Student: The target is a tyrosine-type recombinase/integrase from Iocasia fonsfrigidae, possibly just one domain of it, from a family of enzymes that cut and rejoin DNA. The binder is a nanobody, and in both chains I number residues sequentially along the sequence shown.
Target sequence: MFCVNKKLGLRYYSLNEIKKVIQITQNLKHKTILVFIYSSGLRVSEVVKIKMNHIDIERKMLRVPQGKGKKDRYTILSDTALLYLRAYRSKYKIYEWLFPGRGEKHLSVRSVQKIFKKAVSKGI
Starting binder: QVQLQESGGGLVQAGGSLRLSCAVSGITFRSYDLYWYRQAPGKQRELVAIIDTDGKTLYADSAKGRFTISRDNTKNTVYLQMDNLKPEDTAVYYCNALRYRDDYWGQGTQVTVSS

Structure prediction before any mutation:
Amino acid sequence: MFCVNKKLGLRYYSLNEIKKVIQITQNLKHKTILVFIYSSGLRVSEVVKIKMNHIDIERKMLRVPQGKGKKDRYTILSDTALLYLRAYRSKYKIYEWLFPGRGEKHLSVRSVQKIFKKAVSKGI
Amino acid sequence: QVQLQESGGGLVQAGGSLRLSCAVSGITFRSYDLYWYRQAPGKQRELVAIIDTDGKTLYADSAKGRFTISRDNTKNTVYLQMDNLKPEDTAVYYCNALRYRDDYWGQGTQVTVSS
Repeated sequence: MFCVNKKLGLRYYSLNEIKKVIQITQNLKHKTILVFIYSSGLRVSEVVKIKMNHIDIERKMLRVPQGKGKKDRYTILSDTALLYLRAYRSKYKIYEWLFPGRGEKHLSVRSVQKIFKKAVSKGI
Repeated sequence: QVQLQESGGGLVQAGGSLRLSCAVSGITFRSYDLYWYRQAPGKQRELVAIIDTDGKTLYADSAKGRFTISRDNTKNTVYLQMDNLKPEDTAVYYCNALRYRDDYWGQGTQVTVSS
């Protein structure tokens, strides 16, 4: 991809900064989200919309729907992403959305942005 | 009461090997997924390897090809064979037994890899 930085709220984050956020994140759900963003080059708007049927564990692939009338893109899941996915699935019940929010909705983009803001407050 | 007791840590030179053990009591061992985590100074715990109830294994990219997780359901023990150790493998290693709402942790064993 052309840009290695991610805009998260009012700030861009480098891949090294995302890696540091992963290293200081304890919560398994949050860490799994971050590992997916880091290893698969996902936008925050993409990671929050992942469903289990988007994941092909055998081929280590993730289908990322691109919206109305656009072809889906595919990206690779690292061994670390698959490892965290397995641990995450063992601890949490997953229905429609891999990362649920309130009700039957997926997790919000703002919720992911708060993970990064909390890490910045801890001095990454 | 549930106990997870790690052992086998220590000081080893780079390129060396260690075998960690975690003896588990107080649960039905064969029904739990078993995990190894590690925590390096200044970092939070990171997942290293999993072995599930069917014996299927997964490894972090940093461990794949060098580390082997195994379990012995007759001895209620999970192992981590660590080969070709590197200074970056220096950490406290924790075993973890997980079954849905049951989440048990050991106290950890120190692994130090010198150059």
Which part of the target does the binder sit on?

Tutor: Mostly a helical face. Target Leu82, Leu83 and Ala87 give it a greasy patch, Arg86 adds positive charge, and Ser90 lies further along. Nearby are Asp79 and Thr80, and a loop around Thr25 and Gln26. In the starting model, binder Asp33 and Asp52 form salt bridges with Arg86, Leu47, Ile50 and Leu58 cover the greasy patch, and framework residues Gln44, Arg45, Asp61 and Lys64 hold the edges. Every structure and every binding effect we discuss is a computed estimate; none has been tested at the bench.

Student: I need a binder at least as good as the best design so far, which is the starting one. Does the mutant with aspartate 52 to asparagine clear that bar?

Tutor: No, it is predicted to fall far short. Asp52 sits in CDR2 and forms a salt bridge with target Arg86. Asparagine is similar in size but has no charge, and the model gives no pose reliable enough to show what Asn52 touches. Losing the negative charge opposite Arg86 is the likely reason. The starting design remains the best.

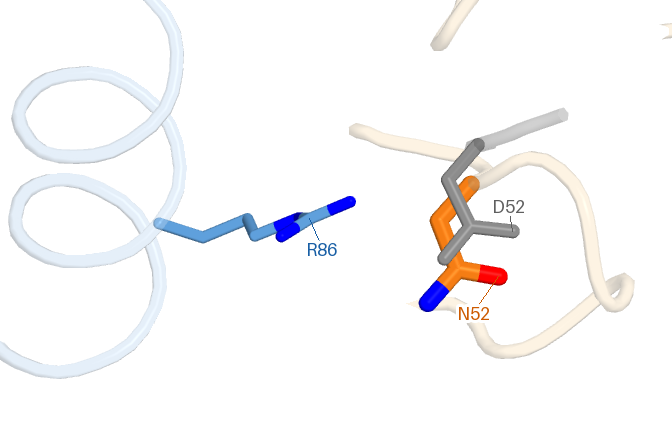
Aspartate 52 to asparagine, with the old side chain in gray, the new one in orange and target Arg86 in blue. These views use one predicted model apiece and draw its polar contacts as dashes; the discussion ignores those that don't recur across predictions.

Student: I'm deciding whether to order the leucine 58 to glutamine mutant. Does it bind better or worse than the best design so far?

Tutor: Much worse, according to the prediction. Leu58, also in CDR2, rests against target Leu83 and Arg86. Gln58 keeps its contact with Arg86 and its side chain hydrogen-bonds to the backbone of Leu82, but it no longer packs against Leu83. Asp52 moves into contact with Arg86 as well. Probably a polar side chain is a poor replacement for a greasy one beside Leu83. The starting design stays in place.

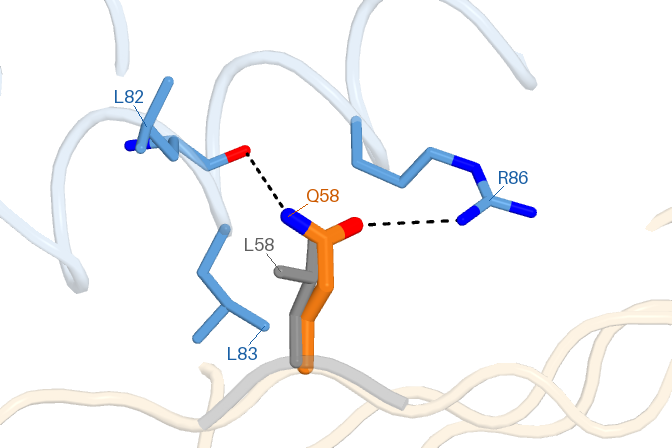
Leucine 58 to glutamine, with target Leu82, Leu83 and Arg86.

Student: What is the expected binding outcome of leucine 98 to arginine?

Tutor: Probably strongly diminished binding. Leu98 is in CDR3 and packs against target Ser90. With arginine there, the modelled binder settles in a different pose, where the Arg98 side chain hydrogen-bonds to the backbone of target Tyr12 and lies against Ser14. One plausible reason is charge: the original site already has positive Arg86, Lys91 and Lys93 nearby, so another positive group may be unwelcome. The edit is not kept.

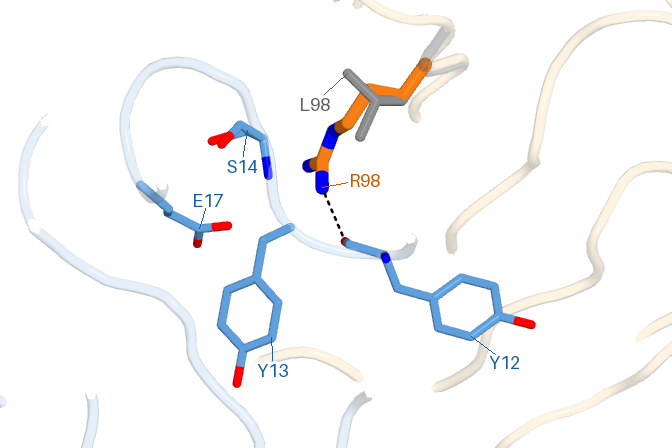
Leucine 98 to arginine, the old binder laid onto the new pose, with target Tyr12, Tyr13, Ser14 and Glu17.

Student: Tell me whether leucine 98 to glutamine affects how the binder binds the target.

Tutor: It seems to: binding is predicted to improve. Leu98 packs against target Ser90, while Gln98 packs against Lys91 instead. Glutamine is polar but uncharged, which may suit a neighborhood of serine and lysine better than a greasy side chain does, without arginine's extra positive charge. This edit is carried forward, so the best design so far now has Gln98.

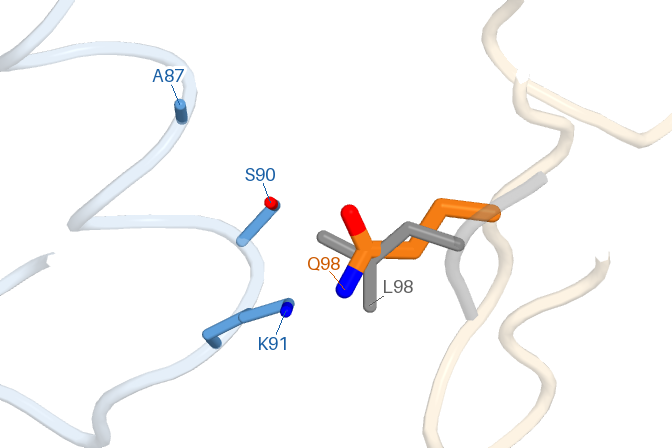
Leucine 98 to glutamine, with target Ala87, Ser90 and Lys91.

Student: Starting from that design, characterise the binding outcome of glutamine 98 to tryptophan.

Tutor: Severely impaired binding, by the model's estimate. Gln98 packs against target Lys91, whereas Trp98 comes with no trustworthy pose, so its contacts can't be read. Tryptophan is much larger and mostly greasy, and my inference is that this polar spot has little use for that bulk. Gln98 stays.

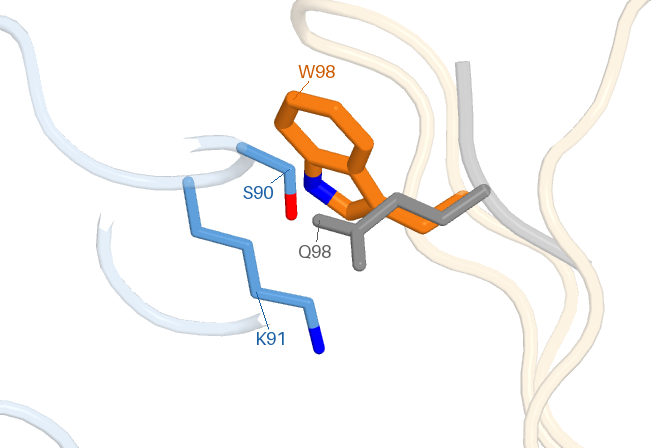
Glutamine 98 to tryptophan, with target Ser90 and Lys91.

Student: Now aspartate 52 to asparagine again, this time alongside Gln98. Does this mutant match the best design so far?

Tutor: No, it is expected to fall far short here too. With Gln98 present, Asp52 makes only slight contact with target Arg86, yet the model still gives no dependable pose once it becomes asparagine. The lost negative charge near Arg86 remains the likeliest explanation, although such a light contact doesn't fully account for so large a drop. Asp52 is retained.

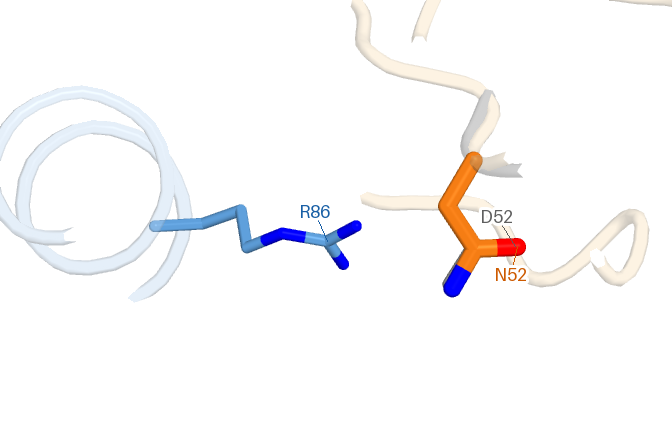
Aspartate 52 to asparagine in the Gln98 design, the variant laid onto the earlier design's pose, with target Arg86.

Student: Suppose I might order aspartate 52 to glutamine instead, which is longer. Better or worse than the best design so far?

Tutor: Much worse, as predicted. Here the contacts are readable: Gln52 hydrogen-bonds to target Arg86 and packs against it, which looks like more contact than Asp52 has. Elsewhere, though, Asp61 loses its hydrogen bonds to Ser78 and to the backbone of Asp79. It seems that a neutral side chain, even one touching Arg86, doesn't replace the negative charge. Asp52 stays.

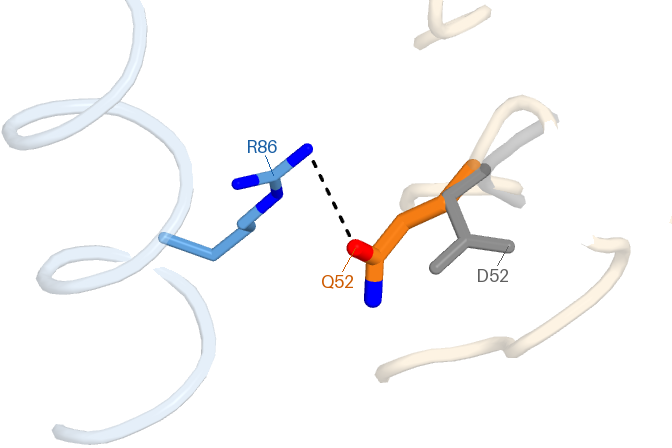
Aspartate 52 to glutamine, with target Arg86.

Student: What should I expect from tyrosine 59 to glycine?

Tutor: Probably weaker binding. Tyr59, in CDR2, lightly touches target Asp79, Thr80 and Leu83. Gly59 has no side chain to offer and keeps only faint contact with Asp79 and Leu83. Nearby, Lys64 no longer packs against Asp79, though it also moves away from the like-charged Lys60. The lost aromatic bulk probably matters, perhaps by loosening this edge of the interface. The best design so far keeps Tyr59.

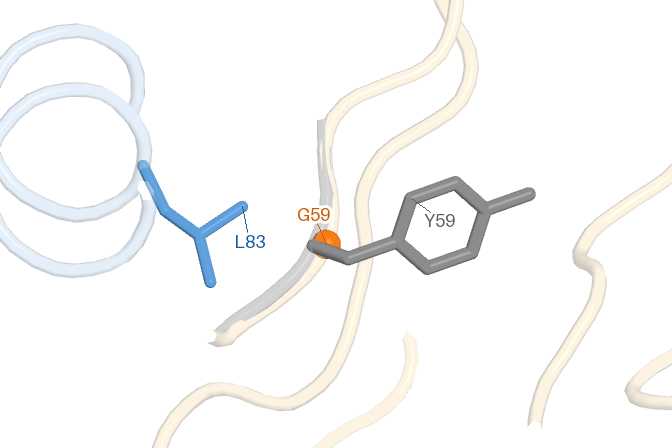
Tyrosine 59 to glycine, with target Leu83.

Student: Does leucine 58 to histidine change how the binder binds?

Tutor: It appears to: binding is predicted to weaken greatly. Leu58 packs against target Leu83 and Arg86, but the histidine mutant yields no pose firm enough to interpret. Histidine is more polar than leucine, so it is probably a poor partner for the greasy surface at Leu83, much as glutamine seems to be. Leu58 remains.

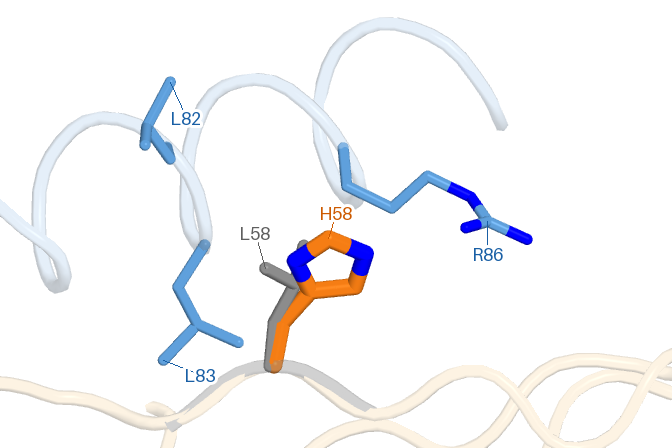
Leucine 58 to histidine, the variant laid onto the earlier design's pose, with target Leu82, Leu83 and Arg86.

Student: Then keep the position greasy. How would you characterise leucine 58 to phenylalanine?

Tutor: Impaired binding, again as a prediction, though the drop is smaller than with glutamine or histidine. Phe58 still packs against target Leu83 and Arg86, just as Leu58 does. The changes lie in the framework: Lys43 loses its packing on Gln23, Gln44 gains contact with Gln23 but gives up Thr25, and Asp61 loses a hydrogen bond to Ser78. Perhaps the bulkier ring shifts the binder slightly. Leucine is kept.

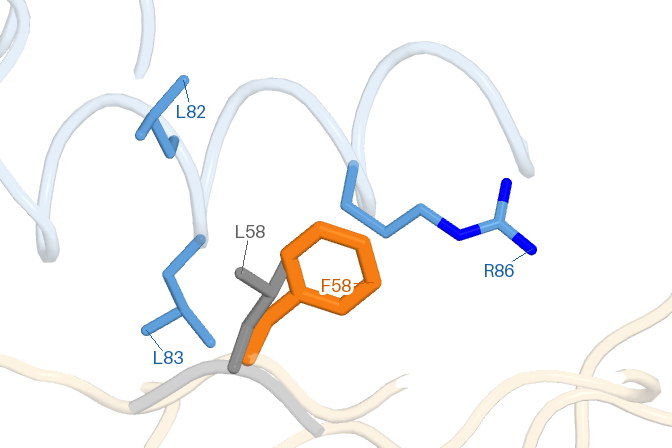
Leucine 58 to phenylalanine, with target Leu82, Leu83 and Arg86.

Student: And leucine 58 to tyrosine: does that mutant reach the level of the best design so far?

Tutor: No, it is predicted to come in far below it. Leu58's packing on target Leu83 and Arg86 has no readable counterpart, because the model offers no reliable pose for Tyr58. Tyrosine combines a large ring with a polar hydroxyl, and either could be unwelcome where leucine fits. The design is unchanged, with Leu58 and Gln98.

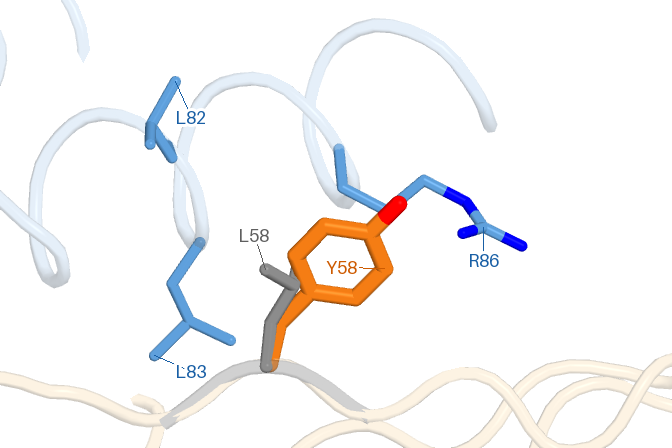
Leucine 58 to tyrosine, the variant laid onto the earlier design's pose, with target Leu82, Leu83 and Arg86.

Student: Moving to CDR1, would ordering aspartate 33 to glutamate give me better or worse binding?

Tutor: Better, if the prediction holds. In the best design so far, Asp33 forms a salt bridge with target Arg86. Glu33 keeps that salt bridge and adds a hydrogen bond to Ser90. Glutamate has the same negative charge on a longer side chain, and the extra reach may let it serve both partners. The edit is adopted, so the best design so far carries Glu33 and Gln98.

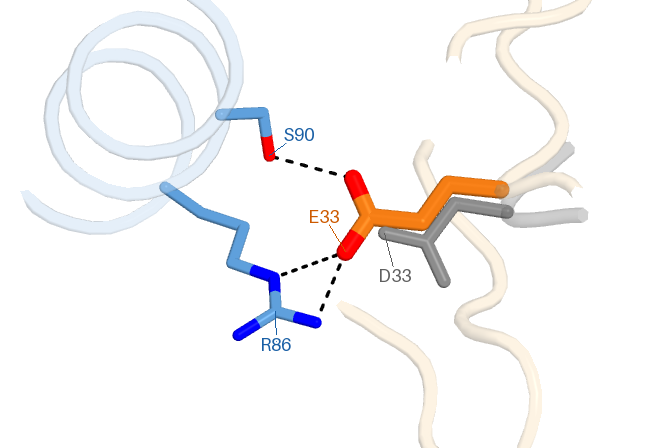
Aspartate 33 to glutamate, with target Arg86 and Ser90.

Student: What is the likely outcome of aspartate 103 to tyrosine?

Tutor: Probably a large loss of binding. Asp103, in CDR3, forms a salt bridge with target Lys91. Tyr103 only grazes that lysine, and Ile50 also loses its packing on Ala87. Swapping a negative charge for a neutral ring removes the attraction to Lys91, which is the simplest explanation. Asp103 stays.

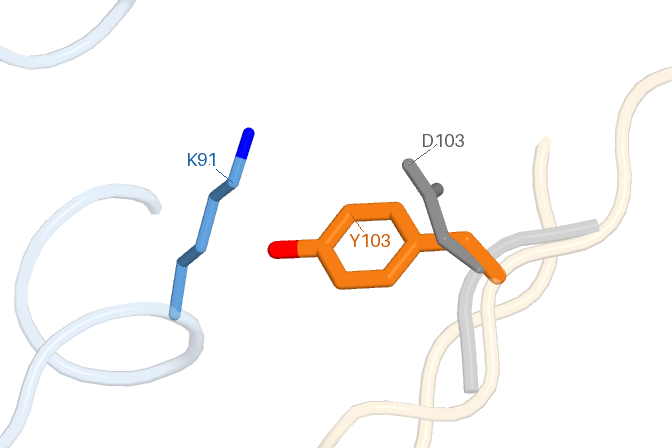
Aspartate 103 to tyrosine, with target Lys91.

Student: What about aspartate 103 to glutamate? Does that affect binding?

Tutor: It doesn't appear to; predicted binding is about the same. Asp103 and Glu103 both form a salt bridge with target Lys91. The negative charge is preserved, and the extra length seems to bring neither gain nor harm. With no improvement, the best design so far keeps Asp103.

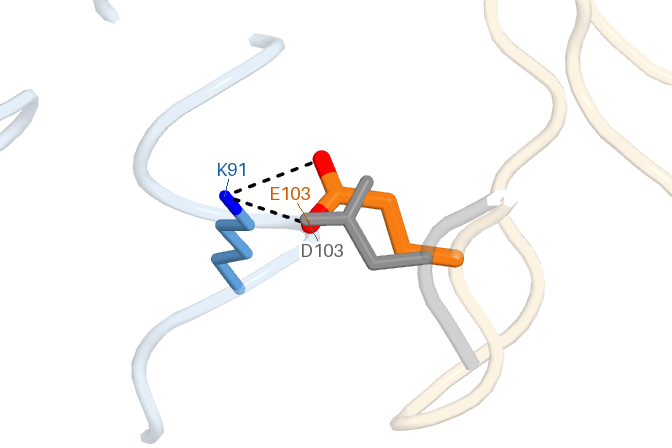
Aspartate 103 to glutamate, with target Lys91.

Student: Characterise tyrosine 100 to serine, also in CDR3.

Tutor: Essentially unchanged binding, the model suggests. In the best design so far, Tyr100 makes only light contact with target Ser90, and Ser100 does likewise. A large aromatic side chain gives way to a small polar one, but the original apparently contributes little here. Tyr100 is left in place.

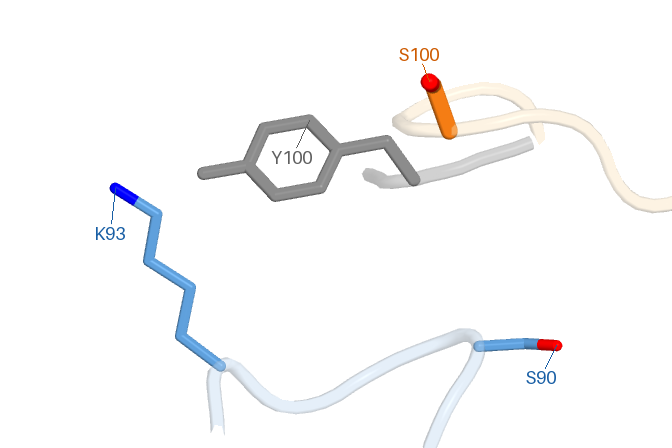
Tyrosine 100 to serine, with target Ser90 and Lys93.

Student: Back in CDR2, does isoleucine 50 to threonine match the best design so far?

Tutor: It is predicted to surpass it. Ile50 packs against target Leu83, Arg86 and Ala87, while Thr50 keeps only Leu83. Leu47 takes up packing on Ala87, which may compensate in part. Threonine is smaller and more polar, so perhaps it eases crowding, but the contacts don't clearly explain the gain. The edit is carried forward.

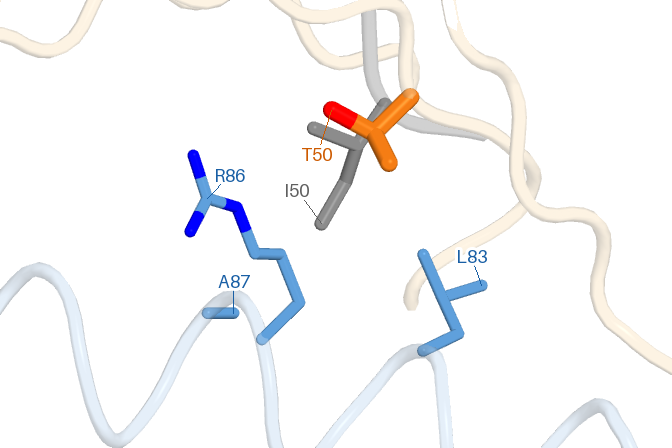
Isoleucine 50 to threonine, with target Leu83, Arg86 and Ala87.

Student: Which design is the overall best, then?

Tutor: This last mutant, which combines Glu33, Thr50 and Gln98. It is predicted to bind far better than the starting design, and its modelled interface is confident.
Final binder: QVQLQESGGGLVQAGGSLRLSCAVSGITFRSYELYWYRQAPGKQRELVATIDTDGKTLYADSAKGRFTISRDNTKNTVYLQMDNLKPEDTAVYYCNAQRYRDDYWGQGTQVTVSS

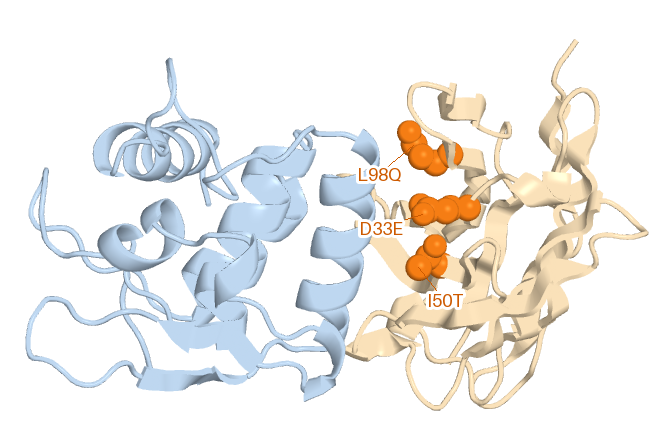
The whole final complex, with the target in pale blue, the binder in pale orange and the side chains that differ from the start as orange spheres.

Student: What does this target want from a binder?

Tutor: The predictions favor negative charge facing Arg86. At position 33 glutamate does better than aspartate, and at 52 aspartate outdoes both neutral replacements, even though its own contact is slight or absent in the later models. Position 58 wants leucine: polar side chains and larger rings all look worse, with phenylalanine the least harmful.

At position 98, a polar, uncharged, medium-sized side chain is favored; glutamine is predicted to beat leucine, arginine and tryptophan. At 50, threonine is preferred over isoleucine, for reasons that remain unclear. Position 103 should stay negative, as aspartate or glutamate, although its salt bridge with Lys91 doesn't appear among the final model's main contacts. Tyr59 is worth keeping over glycine, while position 100 tolerates serine.

The framework matters too. Leu47 covers Leu83, Tyr84 and Ala87; Gln44 and Arg45 make backbone hydrogen bonds to Gln23 and Lys31; Asp61 bonds to Thr80; and Lys64 pairs with Asp79. Tyr35 adds contacts with Ala87 and Ser90. None of these was varied, so their importance is inferred from the model alone. Above all, avoid removing negative charge at 52 or 103, putting polar groups or larger rings at 58, and placing positive charge or a bulky aromatic at 98.